# Side-chain changes at a nanobody interface with a DUF1877 family protein

The starting design is a 119-residue nanobody (VHH) that sets all three CDR loops against a largely helical surface of its target, a DUF1877 family protein from Paenibacillaceae. All structures and binding outcomes here are computed rather than measured. Numbering is sequential along each chain and follows no antibody scheme.

Target: MSSEMINSSYYVGFEGEPELTLIYENLNDRYELRLWNGYFETLLDCMFEQVTDQSGILYEYSIYEGWYEESPWEIKNIKEAIQLFKSFDATKLTEDRVKVSKNIIATLPALASDIVTFLEQAITNGNRVFIVYE

Starting design: DVQLVESGGGLVQAGGSLRLSCAASGFTFSMYNMYWGRQAPGKGREWVSGIWPGSGNAAYAKSVKGRFTISRDNAKNTLYLQMNNLKPEDTALYYCARHERGYKGVKYWGQGTQVTVSS

Folding the sequences together gives this model.
Amino acid sequence: MSSEMINSSYYVGFEGEPELTLIYENLNDRYELRLWNGYFETLLDCMFEQVTDQSGILYEYSIYEGWYEESPWEIKNIKEAIQLFKSFDATKLTEDRVKVSKNIIATLPALASDIVTFLEQAITNGNRVFIVYE
Amino acid sequence: DVQLVESGGGLVQAGGSLRLSCAASGFTFSMYNMYWGRQAPGKGREWVSGIWPGSGNAAYAKSVKGRFTISRDNAKNTLYLQMNNLKPEDTALYYCARHERGYKGVKYWGQGTQVTVSS
Repeated sequence: MSSEMINSSYYVGFEGEPELTLIYENLNDRYELRLWNGYFETLLDCMFEQVTDQSGILYEYSIYEGWYEESPWEIKNIKEAIQLFKSFDATKLTEDRVKVSKNIIATLPALASDIVTFLEQAITNGNRVFIVYE
Repeated sequence: DVQLVESGGGLVQAGGSLRLSCAASGFTFSMYNMYWGRQAPGKGREWVSGIWPGSGNAAYAKSVKGRFTISRDNAKNTLYLQMNNLKPEDTALYYCARHERGYKGVKYWGQGTQVTVSS
């Protein structure tokens, strides 16, 4: 018997807006972290400004390929993705980085942490992780 | 009212250069990711290059990397694309666009400026 374990906390209030979902499956269960795509893009924009190595998820995002061209899109190097989101530095957040949206900036630290937890759970179970853009 | 107005297009021979400009108004230009896209006849829109507001980091499509350079002047609310070593394949309507949070693709773009590269 299979079930779905869905965290949609980061999509509440954005119904009808573009959604981005991280997904992995094991034999019995499907795990999803669903978020407003704007949160994902804001987080990536902040990290893009701070890092010198723009590979993997950051590279694909920066040229609008990856999950924008092929969905579902597999995160081939999950450990690299974990390190990316762990590198997020909340102390460098400023309103100058994003449009005027106080609540978006305030949400990013928790989102980054939850993405890391999601990816760590997937890698512990040996699962492949996909990004779905809709 | 968000407005983006491209200029600098024209007819140029292969190997030549052009510099495109995009004048922006109606928003705080310095706070937005900006990009250039292009559309050739009978083809879909293609992302060409983007530039981020803070550090000014830039990204380029593989087809133009090394030949095109994006830049911005926040004091003049203007985005630029320097295009060198132009090829017939670069023939397209070029448009600038403001990136919209959460949306892939263009929500605000200009009418475009035509670039035609003859062999």

In the binder, Asn33 of CDR1 and Trp52 of CDR2 hydrogen-bond to target Asp45, which also forms a salt bridge with Arg101 of CDR3. Further along CDR3, Gly102 meets target Asn37 and Glu41, while Lys104 lies against target Tyr68 and Tyr133.

## The centre of CDR3

Round 1 scores R101L, and the verdict is a predicted gain. Binder Arg101 gives up its salt bridge and its hydrogen bonds to target Thr42 and Arg97, and the leucine rests on target Trp36. Nonpolar packing may suit this spot better than a charge that is costly to desolvate. The variant becomes the current lead.

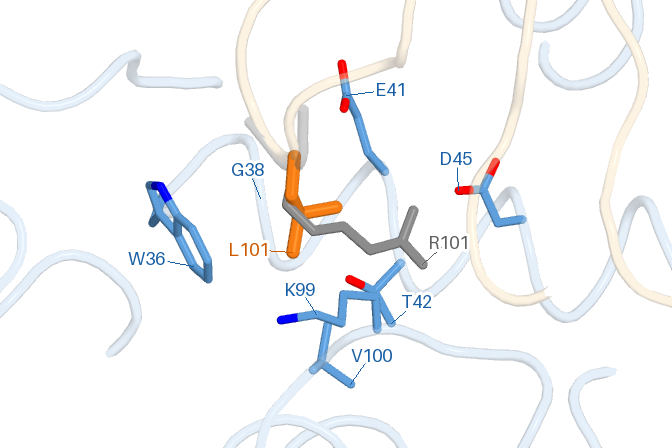
R101L near target Trp36, Thr42 and Asp45, with the old side chain gray, the new one orange and target residues blue. Each close-up shows one of several predicted models, with close polar atoms joined by dashes; the text goes by what most predictions agree on, which may be fewer bonds.

For the G102F+K104G variant of round 2, predicted affinity falls far below the current lead's. No reliable binding pose emerges. Phenylalanine may crowd the backbone hydrogen bonds to target Asn37 and Glu41, and glycine cannot reproduce lysine's packing on the target tyrosines, but these effects are not separated.

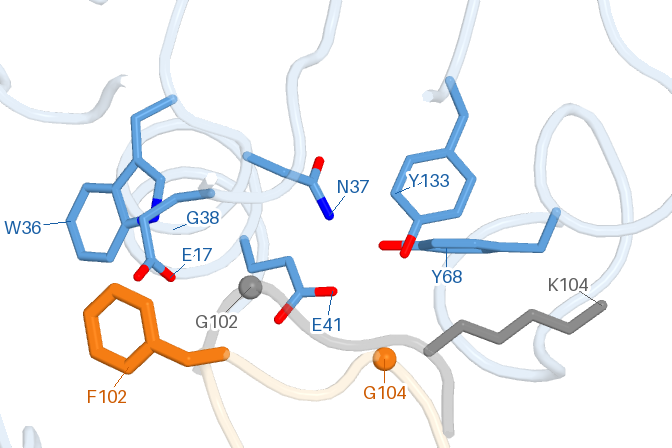
G102F+K104G laid onto the earlier pose, near target Asn37, Glu41, Tyr68 and Tyr133.

## CDR2 and contacts with the target tyrosines

Carrying N57E in round 3, the modelled complex appears far less stable than the current lead. Binder Asn57 hydrogen-bonds to the backbone of target Phe48 and Val51, whereas the variant cannot be placed with confidence. Glutamate lacks the amide's donor group and may be repelled by target Glu49.

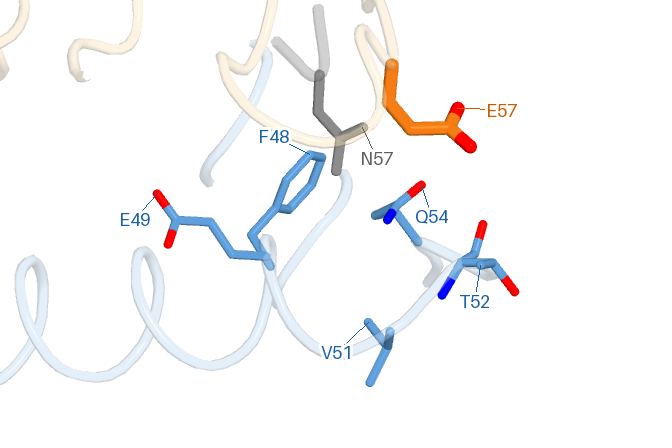
N57E beside target Phe48, Glu49 and Val51.

In round 4, predicted affinity after W52R stands below that of the current lead. Binder Trp52 hydrogen-bonds to target Asp45 and packs against Phe48, Glu49 and Ser62. With arginine the pose is uncertain, suggesting that complementary charge cannot replace the broad indole ring.

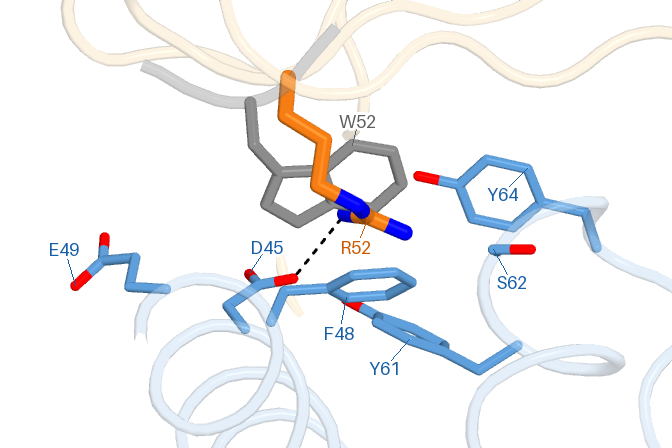
W52R among target Asp45, Phe48, Glu49 and Ser62.

Carrying Y35S+K104M in round 5, the binder is predicted to interact far more weakly than the current lead. Its position on the target is unresolved. The pair removes a ring that grazes target Tyr64 and a charge that pairs with target Glu69, and either could matter.

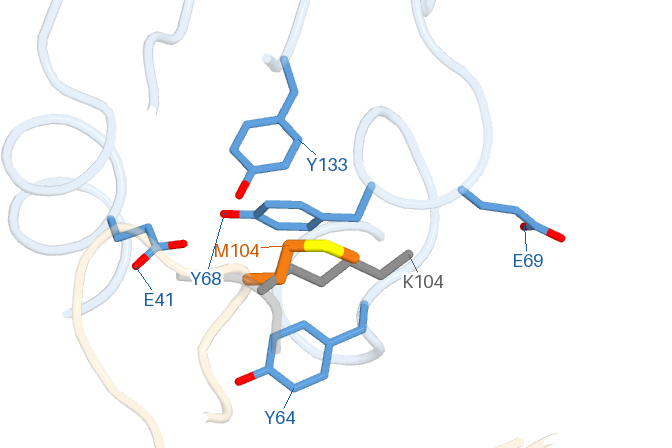
K104M near target Tyr68, Glu69 and Tyr133.

Round 6 scores G54P+K104V as a large predicted loss, without a dependable pose. Proline lacks the backbone NH with which binder Gly54 can bond to target Glu49, and valine has little of lysine's reach toward target Tyr68 and Glu69. Neither can be blamed alone.

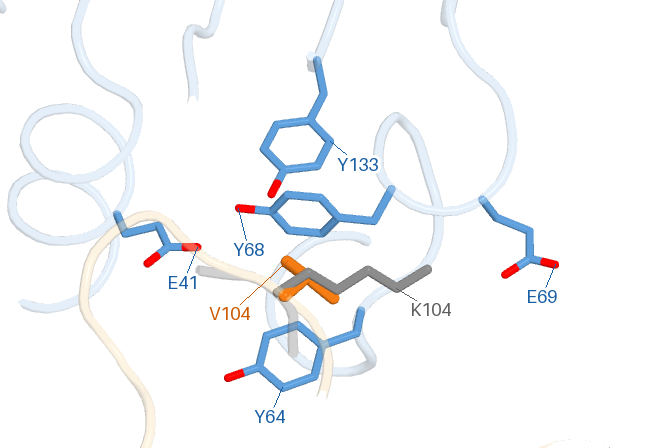
K104V near target Tyr68, Glu69 and Tyr133.

## Around target Asp45 and Phe48

For the N33K variant of round 7, predicted affinity rises far above the current lead's, and the change is kept. The hydrogen bond from binder Asn33 to target Asp45 disappears, and lysine only brushes target Tyr64, while binder Ser55 gains a hydrogen bond to target Glu49. These contacts hardly explain so large a gain, although attraction to the acidic surface is plausible.

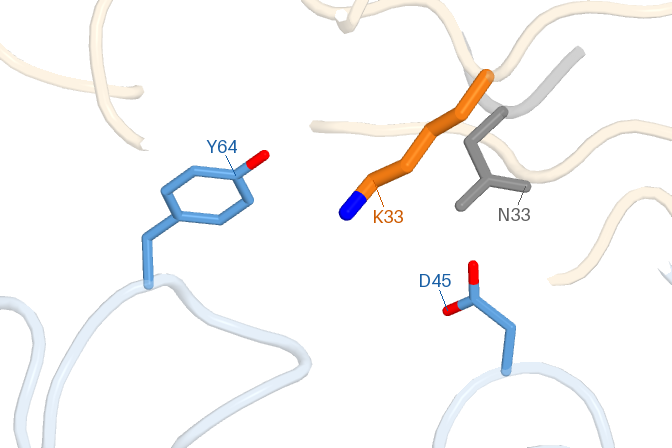
N33K beside target Asp45 and Tyr64.

Carrying N57L in round 8, the modelled complex appears less stable than the current lead. Leucine keeps asparagine's contact with target Phe48 and adds Glu49, so lost packing is no explanation. A small polar amide may be better suited to the nearby backbone and carboxylate.

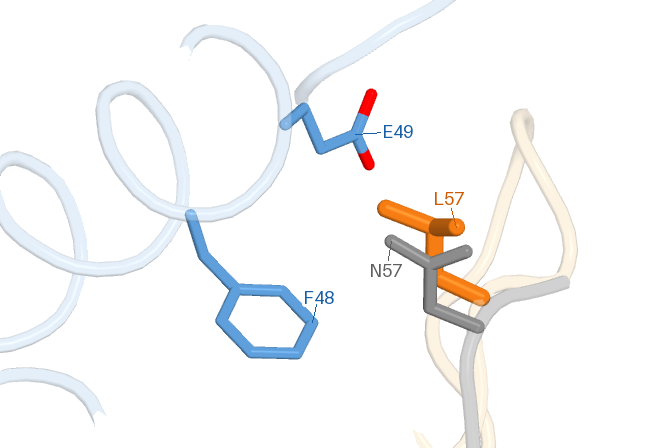
N57L beside target Phe48 and Glu49.

In round 9, computed affinity after N57H+K104W stands far below that of the current lead. Histidine still touches target Phe48. Tryptophan lies against target Tyr64, Tyr68 and Tyr133 but loses lysine's hydrogen bond to the Tyr68 backbone. Since binder Lys33 also gains a salt bridge to target Asp45, the contacts account poorly for the drop.

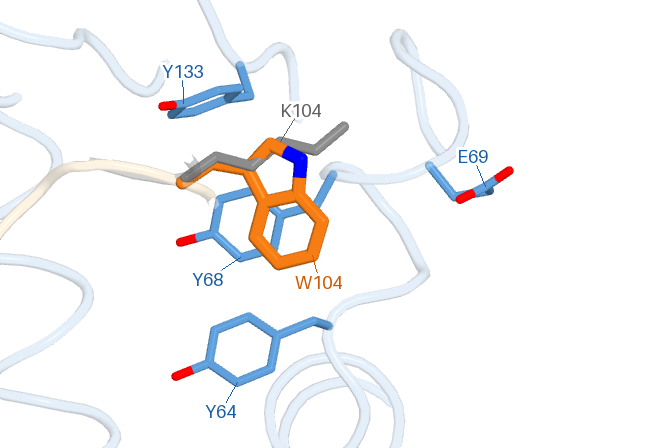
K104W among target Tyr64, Tyr68 and Tyr133.

## The CDR3 tip and the CDR2 turn

Carrying G102K+Y103L in round 10, the binder forms a far weaker predicted interaction than the current lead. No trustworthy pose results. Leucine cannot keep tyrosine's hydrogen bond to target Glu17, and lysine may not fit where binder Gly102 approaches target Asn37 and Glu41.

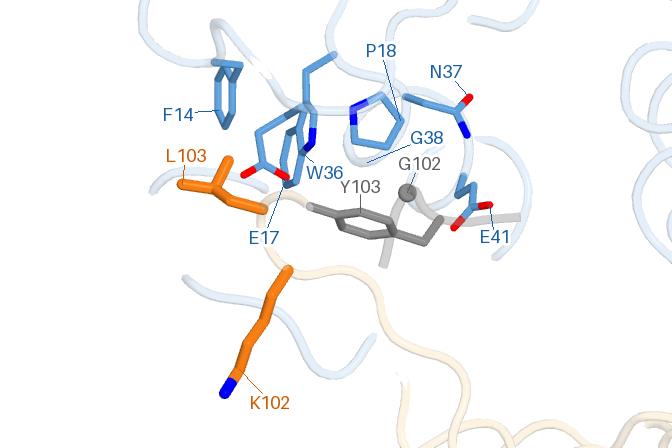
G102K+Y103L laid onto the earlier pose, near target Glu17, Pro18, Asn37 and Glu41.

Round 11 scores G54Y+Y103L as a predicted gain, and both changes are carried forward. Where binder Gly54 scarcely reaches the target, tyrosine packs against target Glu49, Asp96 and Arg97. Binder Leu103 retains target Pro18 but loses the bond to Glu17, while binder Lys33 now engages target Asp45 and Tyr61. The new aromatic packing may outweigh the lost bond, though neither change is tested alone.

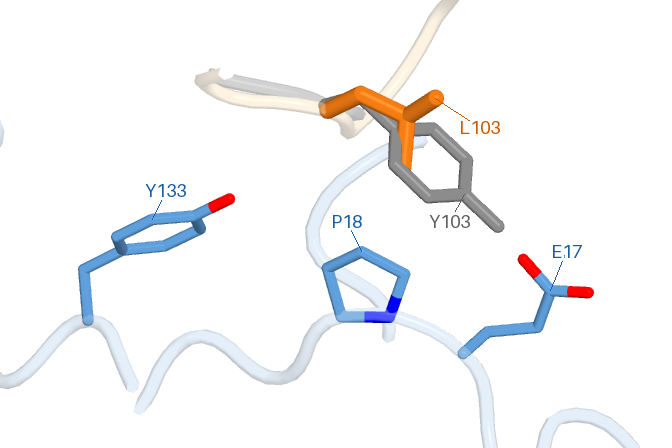
Y103L beside target Glu17, Pro18 and Tyr133.

For the W52R variant of round 12, predicted affinity falls steeply relative to the current lead. The indole that spans target Asp45, Phe48, Glu49 and Ser62 is removed, and no convincing pose remains. As in round 4, shape seems to matter more here than charge.

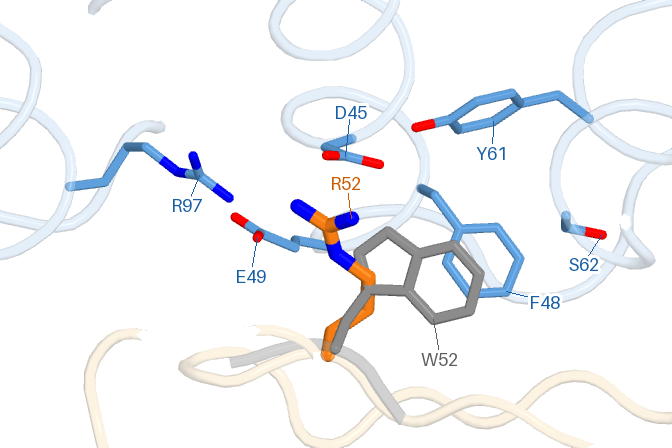
W52R laid onto the earlier pose, near target Asp45, Phe48, Glu49 and Ser62.

Carrying L103I+K104S in round 13, the modelled complex appears about as stable as the current lead, which is retained. Isoleucine loses steady contact with target Pro18, but serine still touches target Tyr68 and hydrogen-bonds to Tyr133. Binder Lys104 is thus replaceable in this setting, perhaps because a small polar residue preserves part of its role.

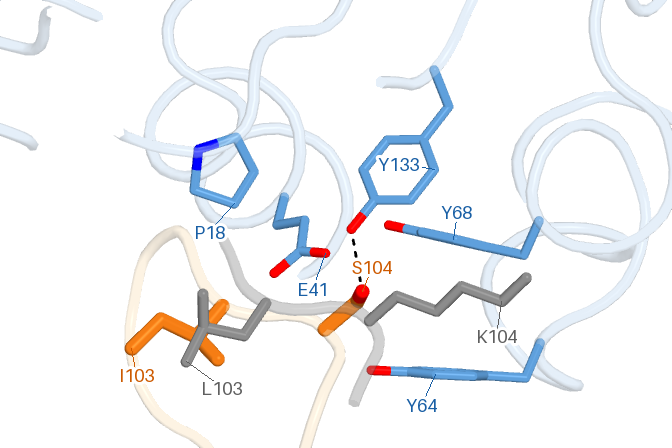
L103I+K104S near target Pro18, Tyr68 and Tyr133.

In round 14, predicted affinity after G102S stands roughly level with that of the current lead, and the change is not kept. Glycine's backbone bonds to target Asn37 and Glu41 give way to a hydrogen bond from serine to target Glu17, which may compensate.

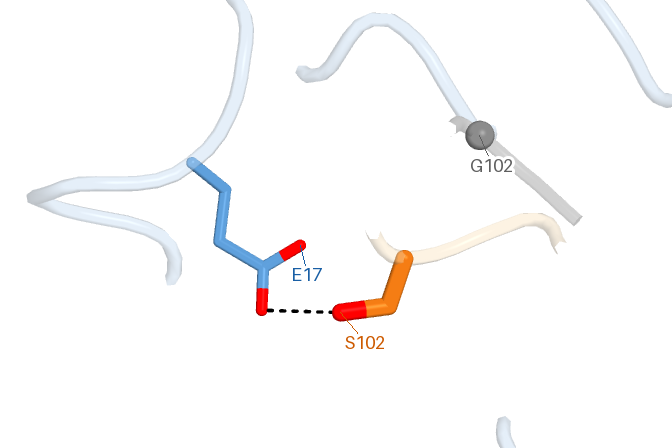
G102S beside target Glu17, with the old binder laid onto the new pose.

## CDR1 and CDR3 along the acidic helix

Carrying K33L in round 15, the binder is expected to interact far more weakly than the current lead. Leucine can form neither lysine's salt bridge to target Asp45 nor its hydrogen bond to Tyr61, and the pose becomes unreliable. Together with round 7, this suggests a preference for positive charge here.

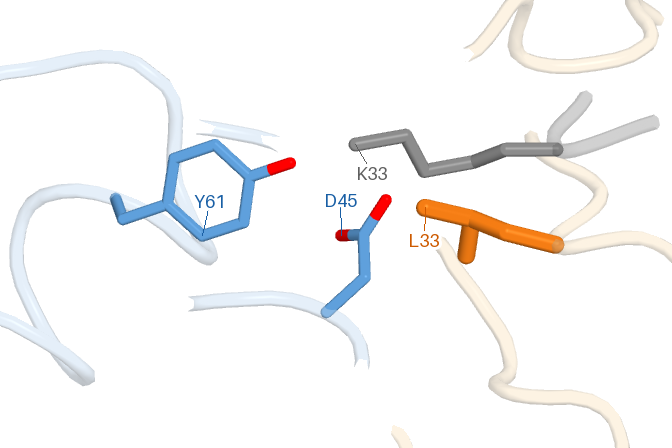
K33L beside target Asp45 and Tyr61.

Round 16 scores H99K+L103Y, and the verdict is a predicted gain that makes this variant the current lead. At binder position 99, a hydrogen bond to target Glu41 becomes a salt bridge, and the restored Tyr103 regains its bond to target Glu17. Both changes complement acidic residues, and their shares of the gain are unknown.

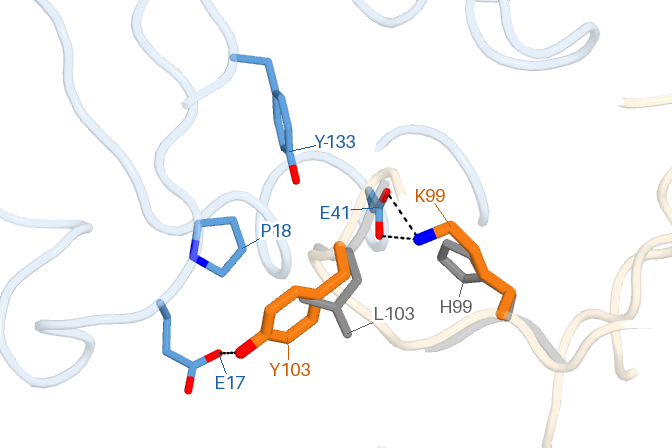
H99K+L103Y near target Glu17, Pro18 and Glu41.

For the L101T+Y103L variant of round 17, predicted affinity falls below the current lead's. Threonine keeps contact with target Gly38 but loses Trp36, and Leu103 of the binder only skims target Glu17 and Pro18. Binder Lys104 also loses its hold on target Tyr68, suggesting that the smaller side chains seat CDR3 less firmly.

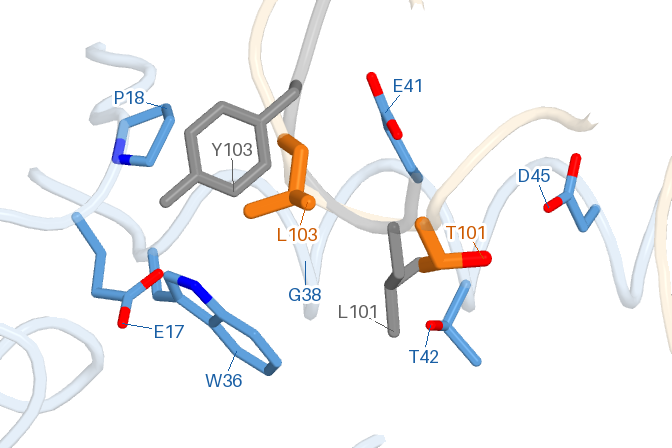
L101T+Y103L near target Glu17, Pro18, Trp36 and Gly38.

## The whole interface

The best design overall comes from round 16. It carries N33K+G54Y+H99K+R101L, has a confidently modelled interface, and is predicted to bind far better than the start.

Final design: DVQLVESGGGLVQAGGSLRLSCAASGFTFSMYKMYWGRQAPGKGREWVSGIWPYSGNAAYAKSVKGRFTISRDNAKNTLYLQMNNLKPEDTALYYCARKELGYKGVKYWGQGTQVTVSS

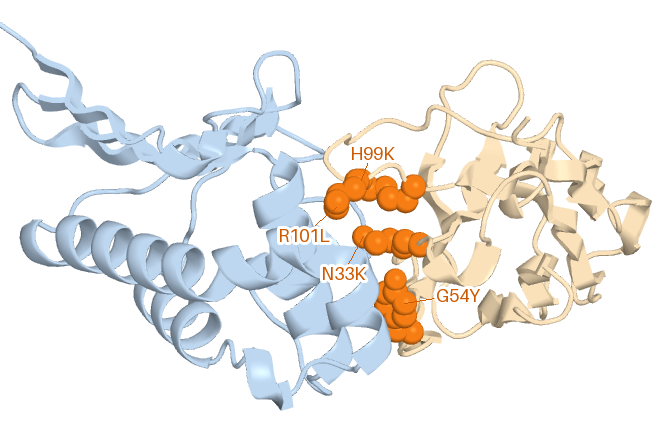
The final complex, with the target pale blue, the binder pale orange and side chains that differ from the start as orange spheres.

The predictions favor a binder that places positive charge selectively, with Lys33 facing target Asp45 and Lys99 facing target Glu41. Around these they favor nonpolar or aromatic packing: Leu101 on target Trp36, Trp52 on target Phe48, Tyr54 on target Asp96 and Arg97, and Tyr103 on target Pro18, within bonding reach of Glu17. Support for binder positions 54, 99 and 103 comes only from paired changes.

Elsewhere in the binder, they favor asparagine at 57, glycine or serine at 102, and lysine at 104, where serine is tolerated in one pairing. They disfavor arginine at 52 or 101, leucine at 33, and glutamate or leucine at 57. Bulky residues at 102 and nonpolar ones at 104 also look unfavorable, although each is seen only alongside another change.